Fitting an antibody to a charged surface on a DUF3800 domain

A surface that mixes charged, polar and nonpolar groups poses a chemical problem: a binder must replace the hydrogen bonds that water supplies while covering the hydrocarbon in between. The target here, a DUF3800 domain-containing protein from Dehalococcoidia, presented such a surface, formed by an acidic loop and neighboring helices. The binder was an antibody Fv. All structures and binding effects described here came from computational prediction, not laboratory measurement.

Target sequence: MEKIKALYMFLDESADSTKHRATVDTPSVTLTVVGVSSPEVAIQTAKQLIQEGKAELVELCGACGYRVAKAVYEAVGDQAPVGMTVHQFDNAPKICELIKKWG

Starting Fv: VH: EVQLVESGGGLVQPGGSLRLSCAASGFTISGKHMSWVRQAPGKGLEWVSVIAGSGKINYADSVKGRFTISRHNSKNTLYLQMNSLRAEDTAVYYCARILSSSGVWGQGTTVTVSS VL: DIVMTQSPSFLSASVGDRVTITCRASQGNPYATYAWYQQKPGKAPKLLIYADSILFSGVPSRFSGSGSGTEFTLTISSLQPEDFATYYCQQSLNDLYTTFGQGTKLEIK

This is the structural model for those sequences.
């Protein structure tokens, strides 16, 4: 049985995408998680892993937002589905407080 | 409000040294991409150096071995130590966030290298 | 290594014109991304477009970026008086490597 190869990217400017990554395998899914420092690195990482045959589904964290998701979709959306995490209004105060940790 | 303010420019003779400073306000430089970009009189932009949010550092070939980028997170300040200065290093030096989705630039500080 | 060449180096245009500035890399890198900056005399550059096509916050929608491979373009759909400036493209690869184009000076006809 061929596995679905998924890529999940989280946006963190302090990340080094060559080091801050991990892979989780199940019998049906290989999930690679990568910290990306910028939208530019997210696009580059998605393109690279798709080209290398290591990703065929792309998921984005909630810190990316619609503009970054659109840019990733335009870059690789002909080759792989692109999804993103979204939050609702009731999360807004908690998210704002959490983000203060990054200064 | 987010600001970058450069200082430390001036007139220096060839072979001399200067240290440029870039004070950041309105955000914390720790874990952020910080760059130096220069512009010689009448010329275009030339990237000089970066310190990535990860801590990785890179330099343009034209300054490698002579310039050192660093930052002091507690002072929220970026530095560029410039040694063995040459006439071709004459430029306005900008502190900037250019290798991410940030658009913050300082006003620049002028370095003139001449006898 | 990579040379970024802008065309044209100099452009004269009228208010209301559609303007296109092209940036060409000496070598294709499928993983590289592009940005565009505007600079007025005596001022620091301002970011217009990043990650190939994302409009920076506060930049008017008449600006757009597009391209692939070795060729990227900045388009101003209807030129305004405040758009007369020098424009720079920037190629980035990873978060450690970047190169600017030589610039395109846009003047009022």
């Amino acid at each position: 049985m061929e596995k679905i190869k998924a890529l999940y990217m989280f946006l963190d400017e302090s990340a080094d995408s060559t080091k801050h990554r991990a892979t989780v395998d199940t019998p049906s899914v290989t999930l690679t998680v990568v910290g990306v420092s910028s939208p530019e690195v997210a696009i580059q990482t998605a393109k690279q892993l798709i080209q290398e045959g290591k990703a065929e589904l792309v998921e984005l964290c909630g810190a990316c937002g619609y503009r970054v998701a659109k840019a990733v979709y335009e870059a690789v959306g002909d080759q792989a589905p692109v999804g993103m995490t979204v939050h609702q209004f009731d999360n807004a105060p908690k998210i704002c407080e959490l983000i203060k940790k990054w200064g | 409000e987010v600001q970058l303010v450069e200082s430390g420019g001036g007139l220096v003779q060839p072979g001399g040294s200067l240290r440029l400073s870039c004070a950041a306000s309105g955000f914390t430089i720790s874990g952020k991409h910080m760059s130096w970009v220069r512009q010689a009189p009448g010329k275009g932009l030339e990237w000089v150096s970066v310190i990535a949010g990860s801590g990785k550092i890179n330099y343009a070939d034209s300054v490698k071995g002579r310039f050192t980028i660093s930052r002091h997170n507690s002072k929220n300040t970026l530095y560029l130590q410039m040694n063995s200065l040459r006439a071709e290093d004459t430029a306005v030096y900008y502190c900037a966030r250019i290798l991410s989705s940030s658009g913050v630039w300082g006003q620049g500080t002028t370095v003139t290298v001449s006898s | 290594d990579i040379v970024m060449t802008q065309s044209p180096s100099f452009l004269s245009a009228s208010v209301g014109d559609r303007v296109t500035i092209t940036c060409r890399a000496s070598q294709g890198n499928p993983y590289a991304t592009y940005a565009w900056y505007q600079q007025k005399p005596g001022k620091a550059p301002k970011l217009l477009i990043y990650a190939d096509s994302i409009l920076f916050s506060g930049v008017p929608s008449r600006f757009s970026g597009s391209g692939s491979g070795t060729e990227f373009t900045l388009t101003i759909s209807s030129l305004q008086p405040e758009d007369f400036a020098t424009y720079y493209c920037q190629q980035s690869l990873n978060d450690l490597y970047t190169t600017f184009g030589q610039g395109t000076k846009l003047e009022i006809k």

Antibody residues carry the prefix H: (heavy chain) or L: (light chain) and are numbered sequentially along each chain; target residues have no prefix. At the start, the heavy chain mainly faced the loop from Glu13 to Asp16, while the light chain lay along the helix from Pro39 to Gln48 and reached Arg67 and Ala71. Each round modified the running best and was compared with it.

Round 1 combined H:Leu99→His, H:Ser101→Arg and L:Leu93→Tyr, and scored about level with the starting design. The arginine kept the serine's packing on Pro39 and added a hydrogen bond to the Cys64 backbone. The histidine only grazed Ser38 and Glu40, and the tyrosine stayed as loosely placed by Gln44 as the leucine had been. None was carried forward.

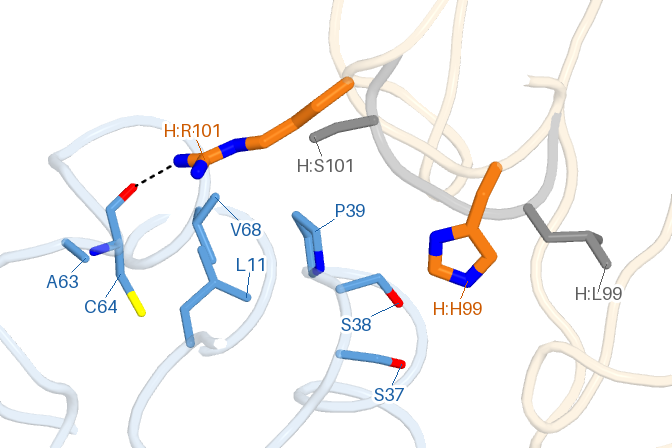
H:Ser101→Arg and H:Leu99→His near Ser38, Pro39 and Cys64, with old side chains in gray, new ones in orange and target residues in blue. The close-ups each come from a single predicted structure, whose polar contacts are dashed; the text follows the consensus of the predictions, so the two can differ.

In round 2, H:Ser54→Asn was predicted to impair binding. The CDR-H2 residue still packed on Asp16 and gained a hydrogen bond to the Ala15 backbone, but nearby H:Lys56 lost its packing on Asp16. Disturbing that charged pair may have cost more than the new bond returned, and the serine stayed.

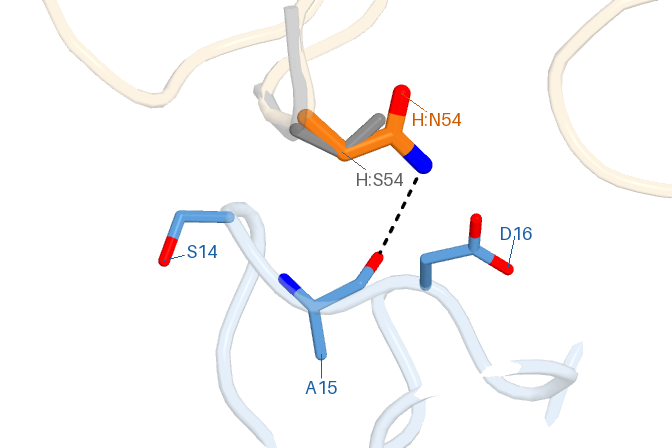
H:Ser54→Asn beside Ser14, Ala15 and Asp16.

Round 3 tested L:Tyr50→Ile, which was expected to reduce affinity. This framework tyrosine had packed on Pro39, whereas isoleucine scarcely reached Pro39 or Glu40; H:His33 also lost its packing on Glu13. An aromatic face suits a proline ring, and the shorter, branched side chain probably could not replace it. The tyrosine was retained.

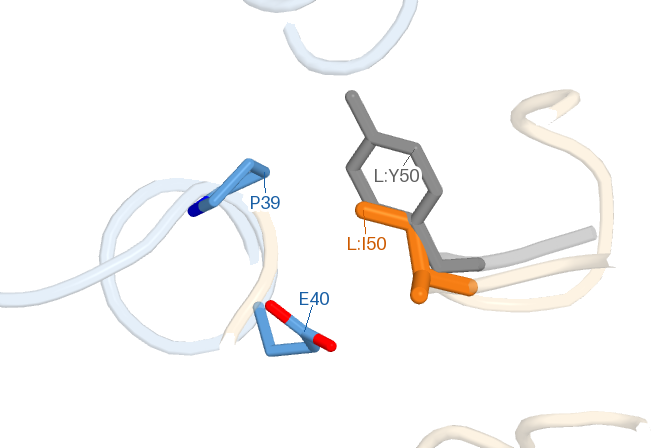
L:Tyr50→Ile next to Pro39 and Glu40.

Round 4 made H:Ser101→Arg alone, and predicted binding was essentially unchanged. From CDR-H3, the arginine reached Leu11 as well as Pro39, while L:Ala51 gained packing on Pro39 and the L:Leu55 backbone bonded to Arg67. These extra contacts brought no clear advantage, and the starting design remained the running best.

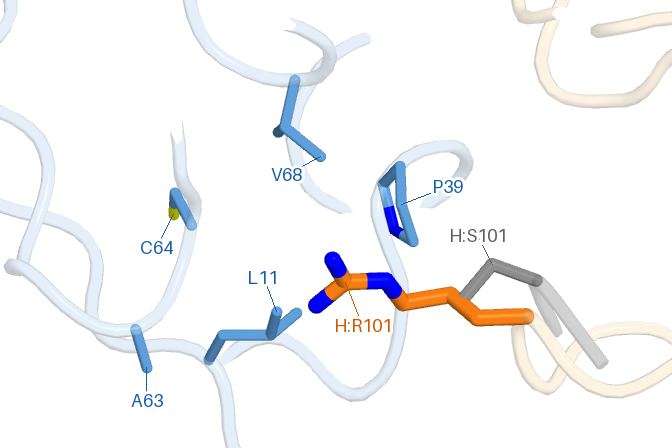
H:Ser101→Arg among Leu11, Pro39, Cys64 and Val68.

In round 5, H:His33→Asn, H:Gly53→Ser and L:Tyr31→Leu together made the Fv far less likely to bind, by the model. No reliable arrangement of the complex emerged. H:His33 had packed on Glu13, H:Gly53 had sat at the fringe of Glu13 and Ser14, and L:Tyr31 had covered Gln44, Lys47 and Gln48. Removing a ring from each side of the interface was a plausible cause, but no single substitution could be blamed, and the set was discarded.

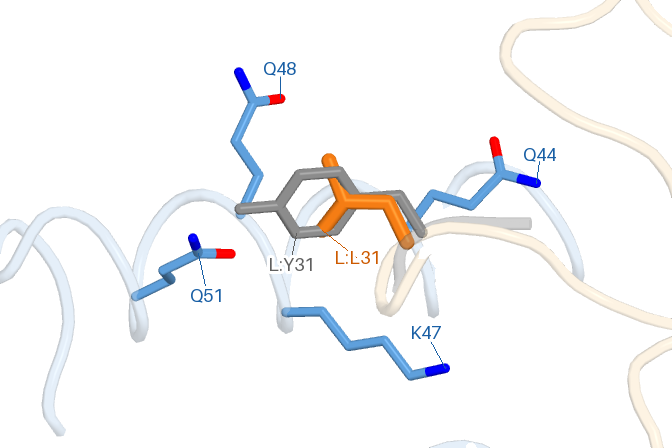
L:Tyr31→Leu beside Gln44, Lys47, Gln48 and Gln51.

Round 6 introduced H:Arg97→Asn, H:Ser101→Leu and L:Ser92→Leu, and scored below the running best. The leucines preserved the packing on Pro39 and the backbone hydrogen bond to Gln44, respectively, but neutral asparagine could not maintain the arginine's salt bridge with Glu13. L:Thr33 also lost its bond to Gln44, while H:Lys56 gained one to Thr18. The missing salt bridge was a likely contributor, though it was not tested separately. All three were dropped.

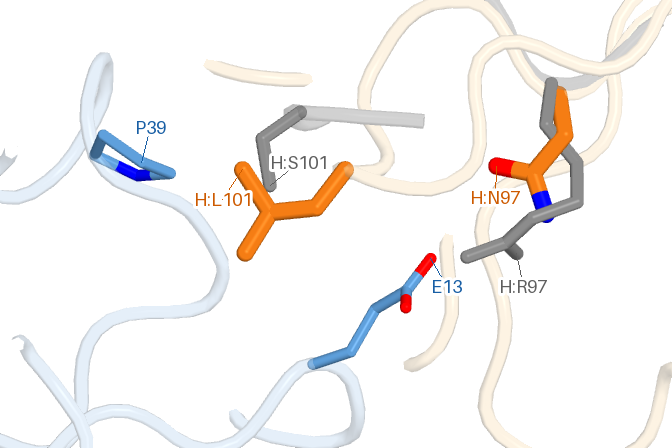
H:Ser101→Leu and H:Arg97→Asn with Pro39 and Glu13.

With L:Ser53→Asp in round 7, the Fv was predicted to bind worse. The CDR-L2 serine had lightly brushed Glu74, and the aspartate brushed Lys70 instead without forming a salt bridge. Repulsion from Glu74 was conceivable, but such faint contacts did not explain the result. Serine was kept.

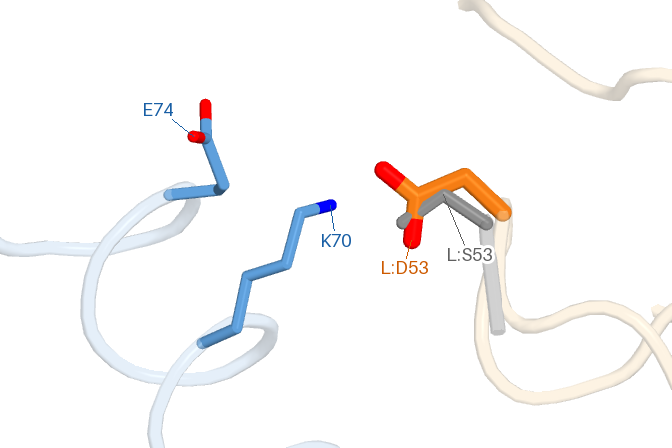
L:Ser53→Asp near Lys70 and Glu74.

Round 8 combined H:Gly31→Asp, H:Leu99→His and L:Ala51→Pro, which together were expected to enhance affinity. H:Asp31 packed on Ser14 in place of the glycine's backbone hydrogen bond. Where leucine had hardly met Ser38, H:His99 now packed on Glu40 and hydrogen-bonded to it. L:Pro51, lacking a backbone NH, gave up the alanine's bond to Glu40 and settled against nonpolar Pro39, Ile43 and Ala71.

Elsewhere, L:Tyr50 bonded to Glu40, H:His33 bonded to the Ser37 backbone and L:Ile54 gained packing on Lys70. The heavy chain lost packing on Asp16, and L:Tyr31 lost its backbone bond to Gln44. Better coverage of the nonpolar patch and new partners for Glu40 offered a reasonable explanation, although the credit could not be divided. This variant became the running best.

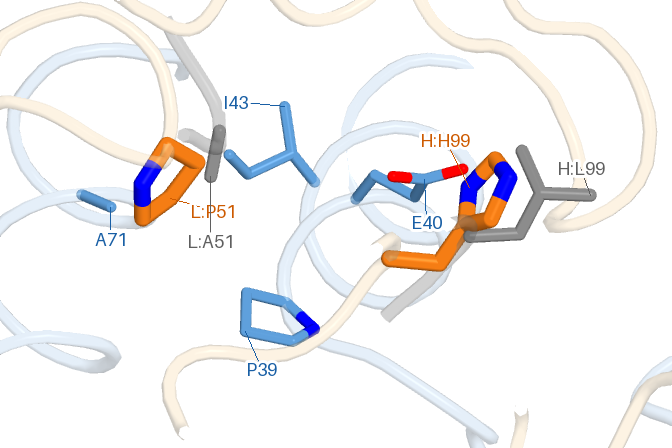
L:Ala51→Pro and H:Leu99→His against Pro39, Glu40, Ile43 and Ala71.

In round 9, H:Ser100→Phe was predicted to impair binding severely. The serine had made only a glancing contact with Glu13, while the phenyl ring packed on Leu11, Pro39 and Val68. However, adjacent H:His99 lost both its bond and its packing with Glu40, and H:His33 lost its bond to Ser37. The bulky ring apparently gained its hydrophobic contacts by displacing polar ones, and it was rejected.

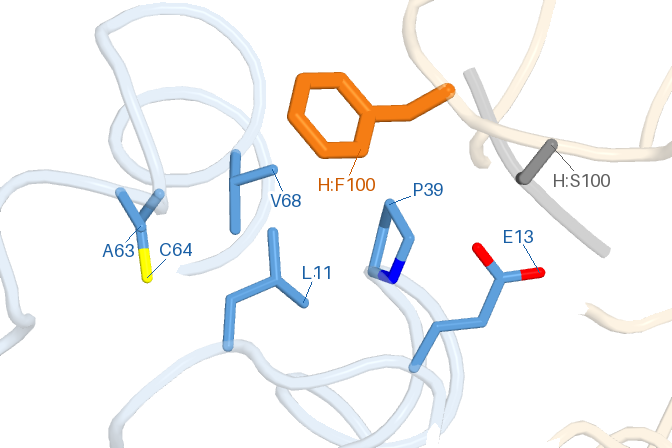
H:Ser100→Phe among Leu11, Glu13, Pro39 and Val68.

Round 10 tried H:His33→Lys, which scored far below the running best. The CDR-H1 lysine kept the backbone bond to Glu13 and formed a salt bridge with Glu40, but gave up the histidine's packing on Glu13 and its bond to Ser37. H:His99 stopped packing on Glu40, L:Ser92 lost its bond to that residue, and L:Asn94 lost its bond to Gln44. The new charge pair seemed to disrupt an existing network, so the histidine stayed.

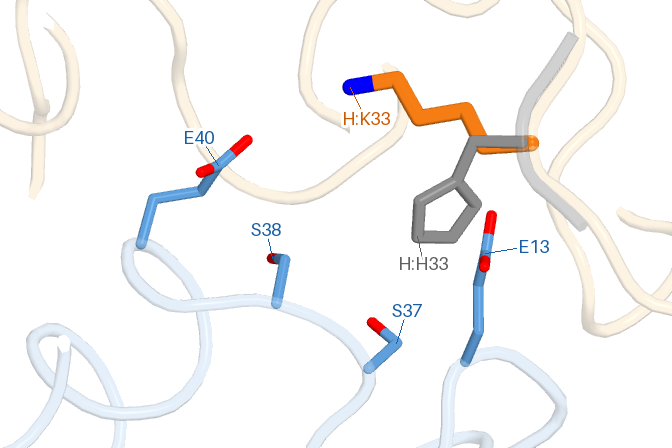
H:His33→Lys with Glu13, Ser37, Ser38 and Glu40.

Round 11 made L:Tyr31→Trp, L:Asn94→Lys and L:Asp95→Tyr, and the variant was predicted to bind much worse. The model could not place it on the target with confidence. L:Tyr31 had lain along Gln44, Lys47 and Gln48 and bonded to Gln51, L:Asn94 had bonded to Gln44, and L:Asp95 to Ser37, Ser38 and Glu40. Larger side chains may have crowded these polar contacts, but their separate effects were unknown. None was kept.

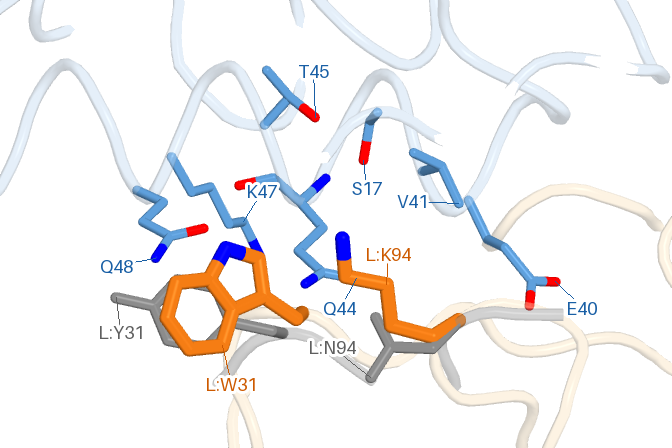
L:Tyr31→Trp and L:Asn94→Lys near Glu40, Gln44, Lys47 and Gln48, with the variant superimposed on the earlier design's pose.

In round 12, L:Asp95→Leu was expected to reduce affinity. The CDR-L3 aspartate had sat close to the like charge of Glu40, but it had also hydrogen-bonded to Ser37 and Ser38 and, through its backbone, to Glu40. Leucine removed the charge and these bonds alike, and L:Asn94 lost its bond to Gln44. The bonds were probably worth more than relief from repulsion, and the aspartate remained.

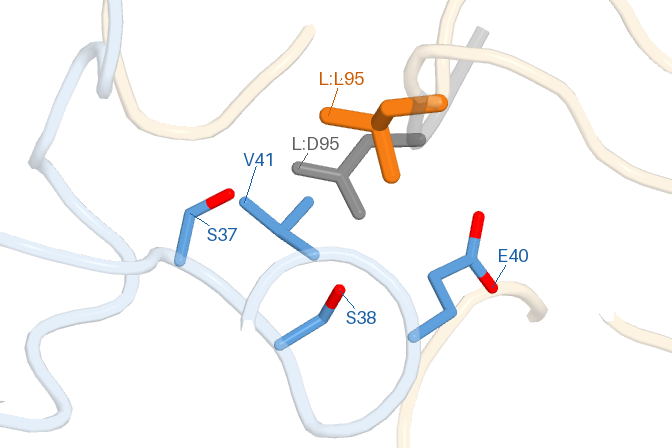
L:Asp95→Leu beside Ser37, Ser38, Glu40 and Val41.

Round 13 made L:Leu93→Tyr alone, and it was predicted to improve binding. The leucine had only skimmed Glu40 and Gln44, whereas tyrosine packed on Gln44 and bonded to Glu40 through its backbone, although L:Asn94 lost its bond to Gln44. A flat ring can lie well against a glutamine side chain. That packing had been absent in round 1, suggesting that it depended on the surrounding residues. The tyrosine joined the running best.

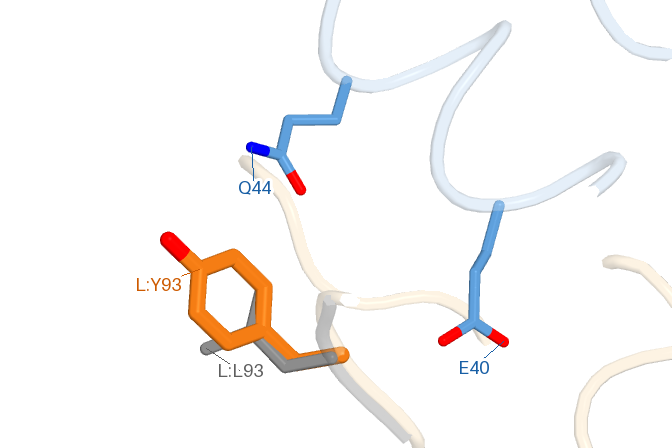
L:Leu93→Tyr next to Glu40 and Gln44.

In round 14, H:His99→Leu, L:Tyr93→Leu and L:Tyr97→Thr left the Fv much less likely to bind, by the model. No dependable complex was obtained. The two reversions removed side chains that had engaged Glu40 and Gln44. L:Tyr97 had no consistent target contact, but may have supported the neighboring loops. Since the starting design had tolerated both leucines, that support might have mattered, though it was never isolated. The running best stood.

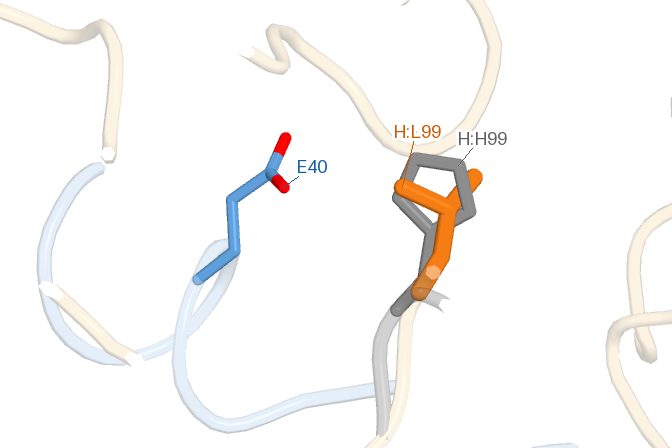
H:His99→Leu beside Glu40.

Round 15 returned to H:Ser101→Arg, which scored above the running best. The serine now made little contact with Pro39, while the arginine packed on both Pro39 and Arg67. Its long side chain presumably covered enough surface to offset the nearby positive charge and the loss of bonds from L:Ser53 to Glu74 and L:Leu55 to Arg67. Given the neutral results of rounds 1 and 4, the benefit appeared to depend on the intervening substitutions. The arginine was carried forward.

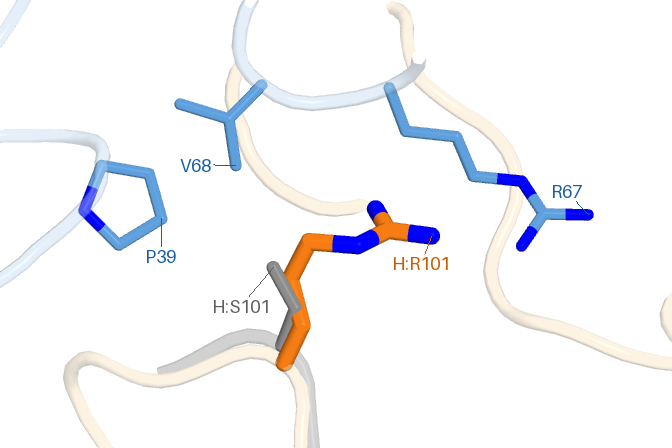
H:Ser101→Arg against Pro39, Arg67 and Val68.

In round 16, L:Ser92→Gly was expected to reduce affinity sharply. The serine had hydrogen-bonded to Glu40, which glycine hardly contacted, and a regained bond from L:Ser53 to Glu74 did not compensate. Losing the hydroxyl probably deprived the carboxylate of a partner, and glycine may also have loosened CDR-L3. The serine was retained.

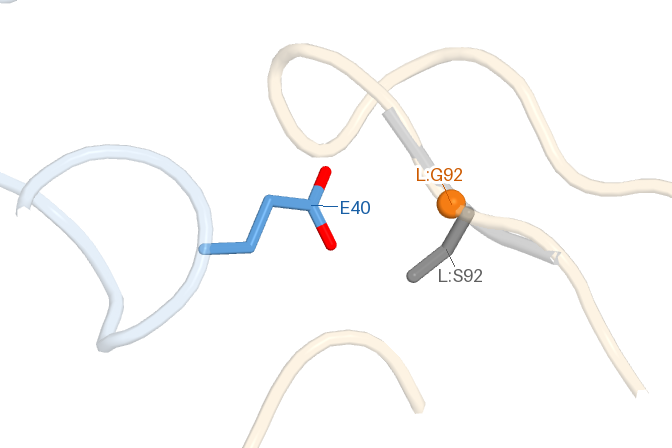
L:Ser92→Gly beside Glu40.

The best design overall was therefore that of round 15, carrying H:Gly31→Asp, H:Leu99→His, H:Ser101→Arg, L:Ala51→Pro and L:Leu93→Tyr. It was predicted to bind far better than the starting design, with a confidently modelled interface.

Final Fv: VH: EVQLVESGGGLVQPGGSLRLSCAASGFTISDKHMSWVRQAPGKGLEWVSVIAGSGKINYADSVKGRFTISRHNSKNTLYLQMNSLRAEDTAVYYCARIHSRSGVWGQGTTVTVSS VL: DIVMTQSPSFLSASVGDRVTITCRASQGNPYATYAWYQQKPGKAPKLLIYPDSILFSGVPSRFSGSGSGTEFTLTISSLQPEDFATYYCQQSYNDLYTTFGQGTKLEIK

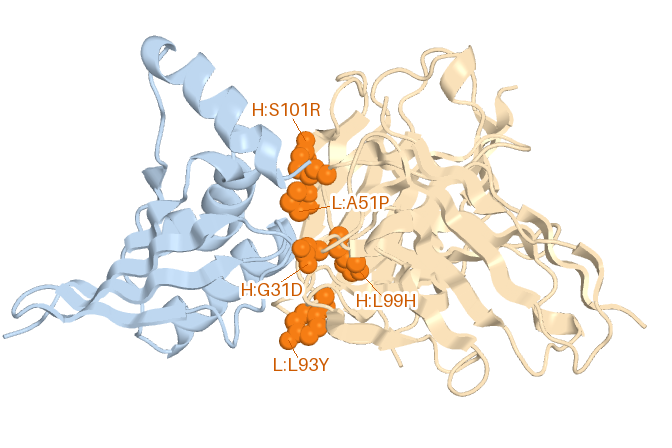
The whole final complex, with the target in pale blue, the binder in pale orange and the side chains that differ from the start as orange spheres.

On this target, the predictions favored surrounding Glu40 with hydrogen-bond donors, supplied by H:His99, L:Tyr50, L:Ser92 and the CDR-L3 backbone, with L:Asp95 securing adjacent Ser37 and Ser38. The acidic loop was matched by positive charges, H:Arg97 for Glu13 and H:Lys56 for Asp16, while H:His33 linked Glu13 and Ser37. The patch around Pro39, Ile43, Arg67 and Ala71 suited close packing from L:Tyr50, L:Pro51, L:Ile54 and, in the later setting, H:Arg101. Aromatic rings at L:31 and L:93 covered the helical face around Gln44.

The predictions disfavored a bulky ring at H:100, lysine at H:33, asparagine at H:54, aspartate at L:53 and isoleucine at L:50, as well as removal of the polar side chains at L:92 and L:95. An added salt bridge or hydrophobic contact was a poor trade in these models when it came at the expense of the network around Glu40.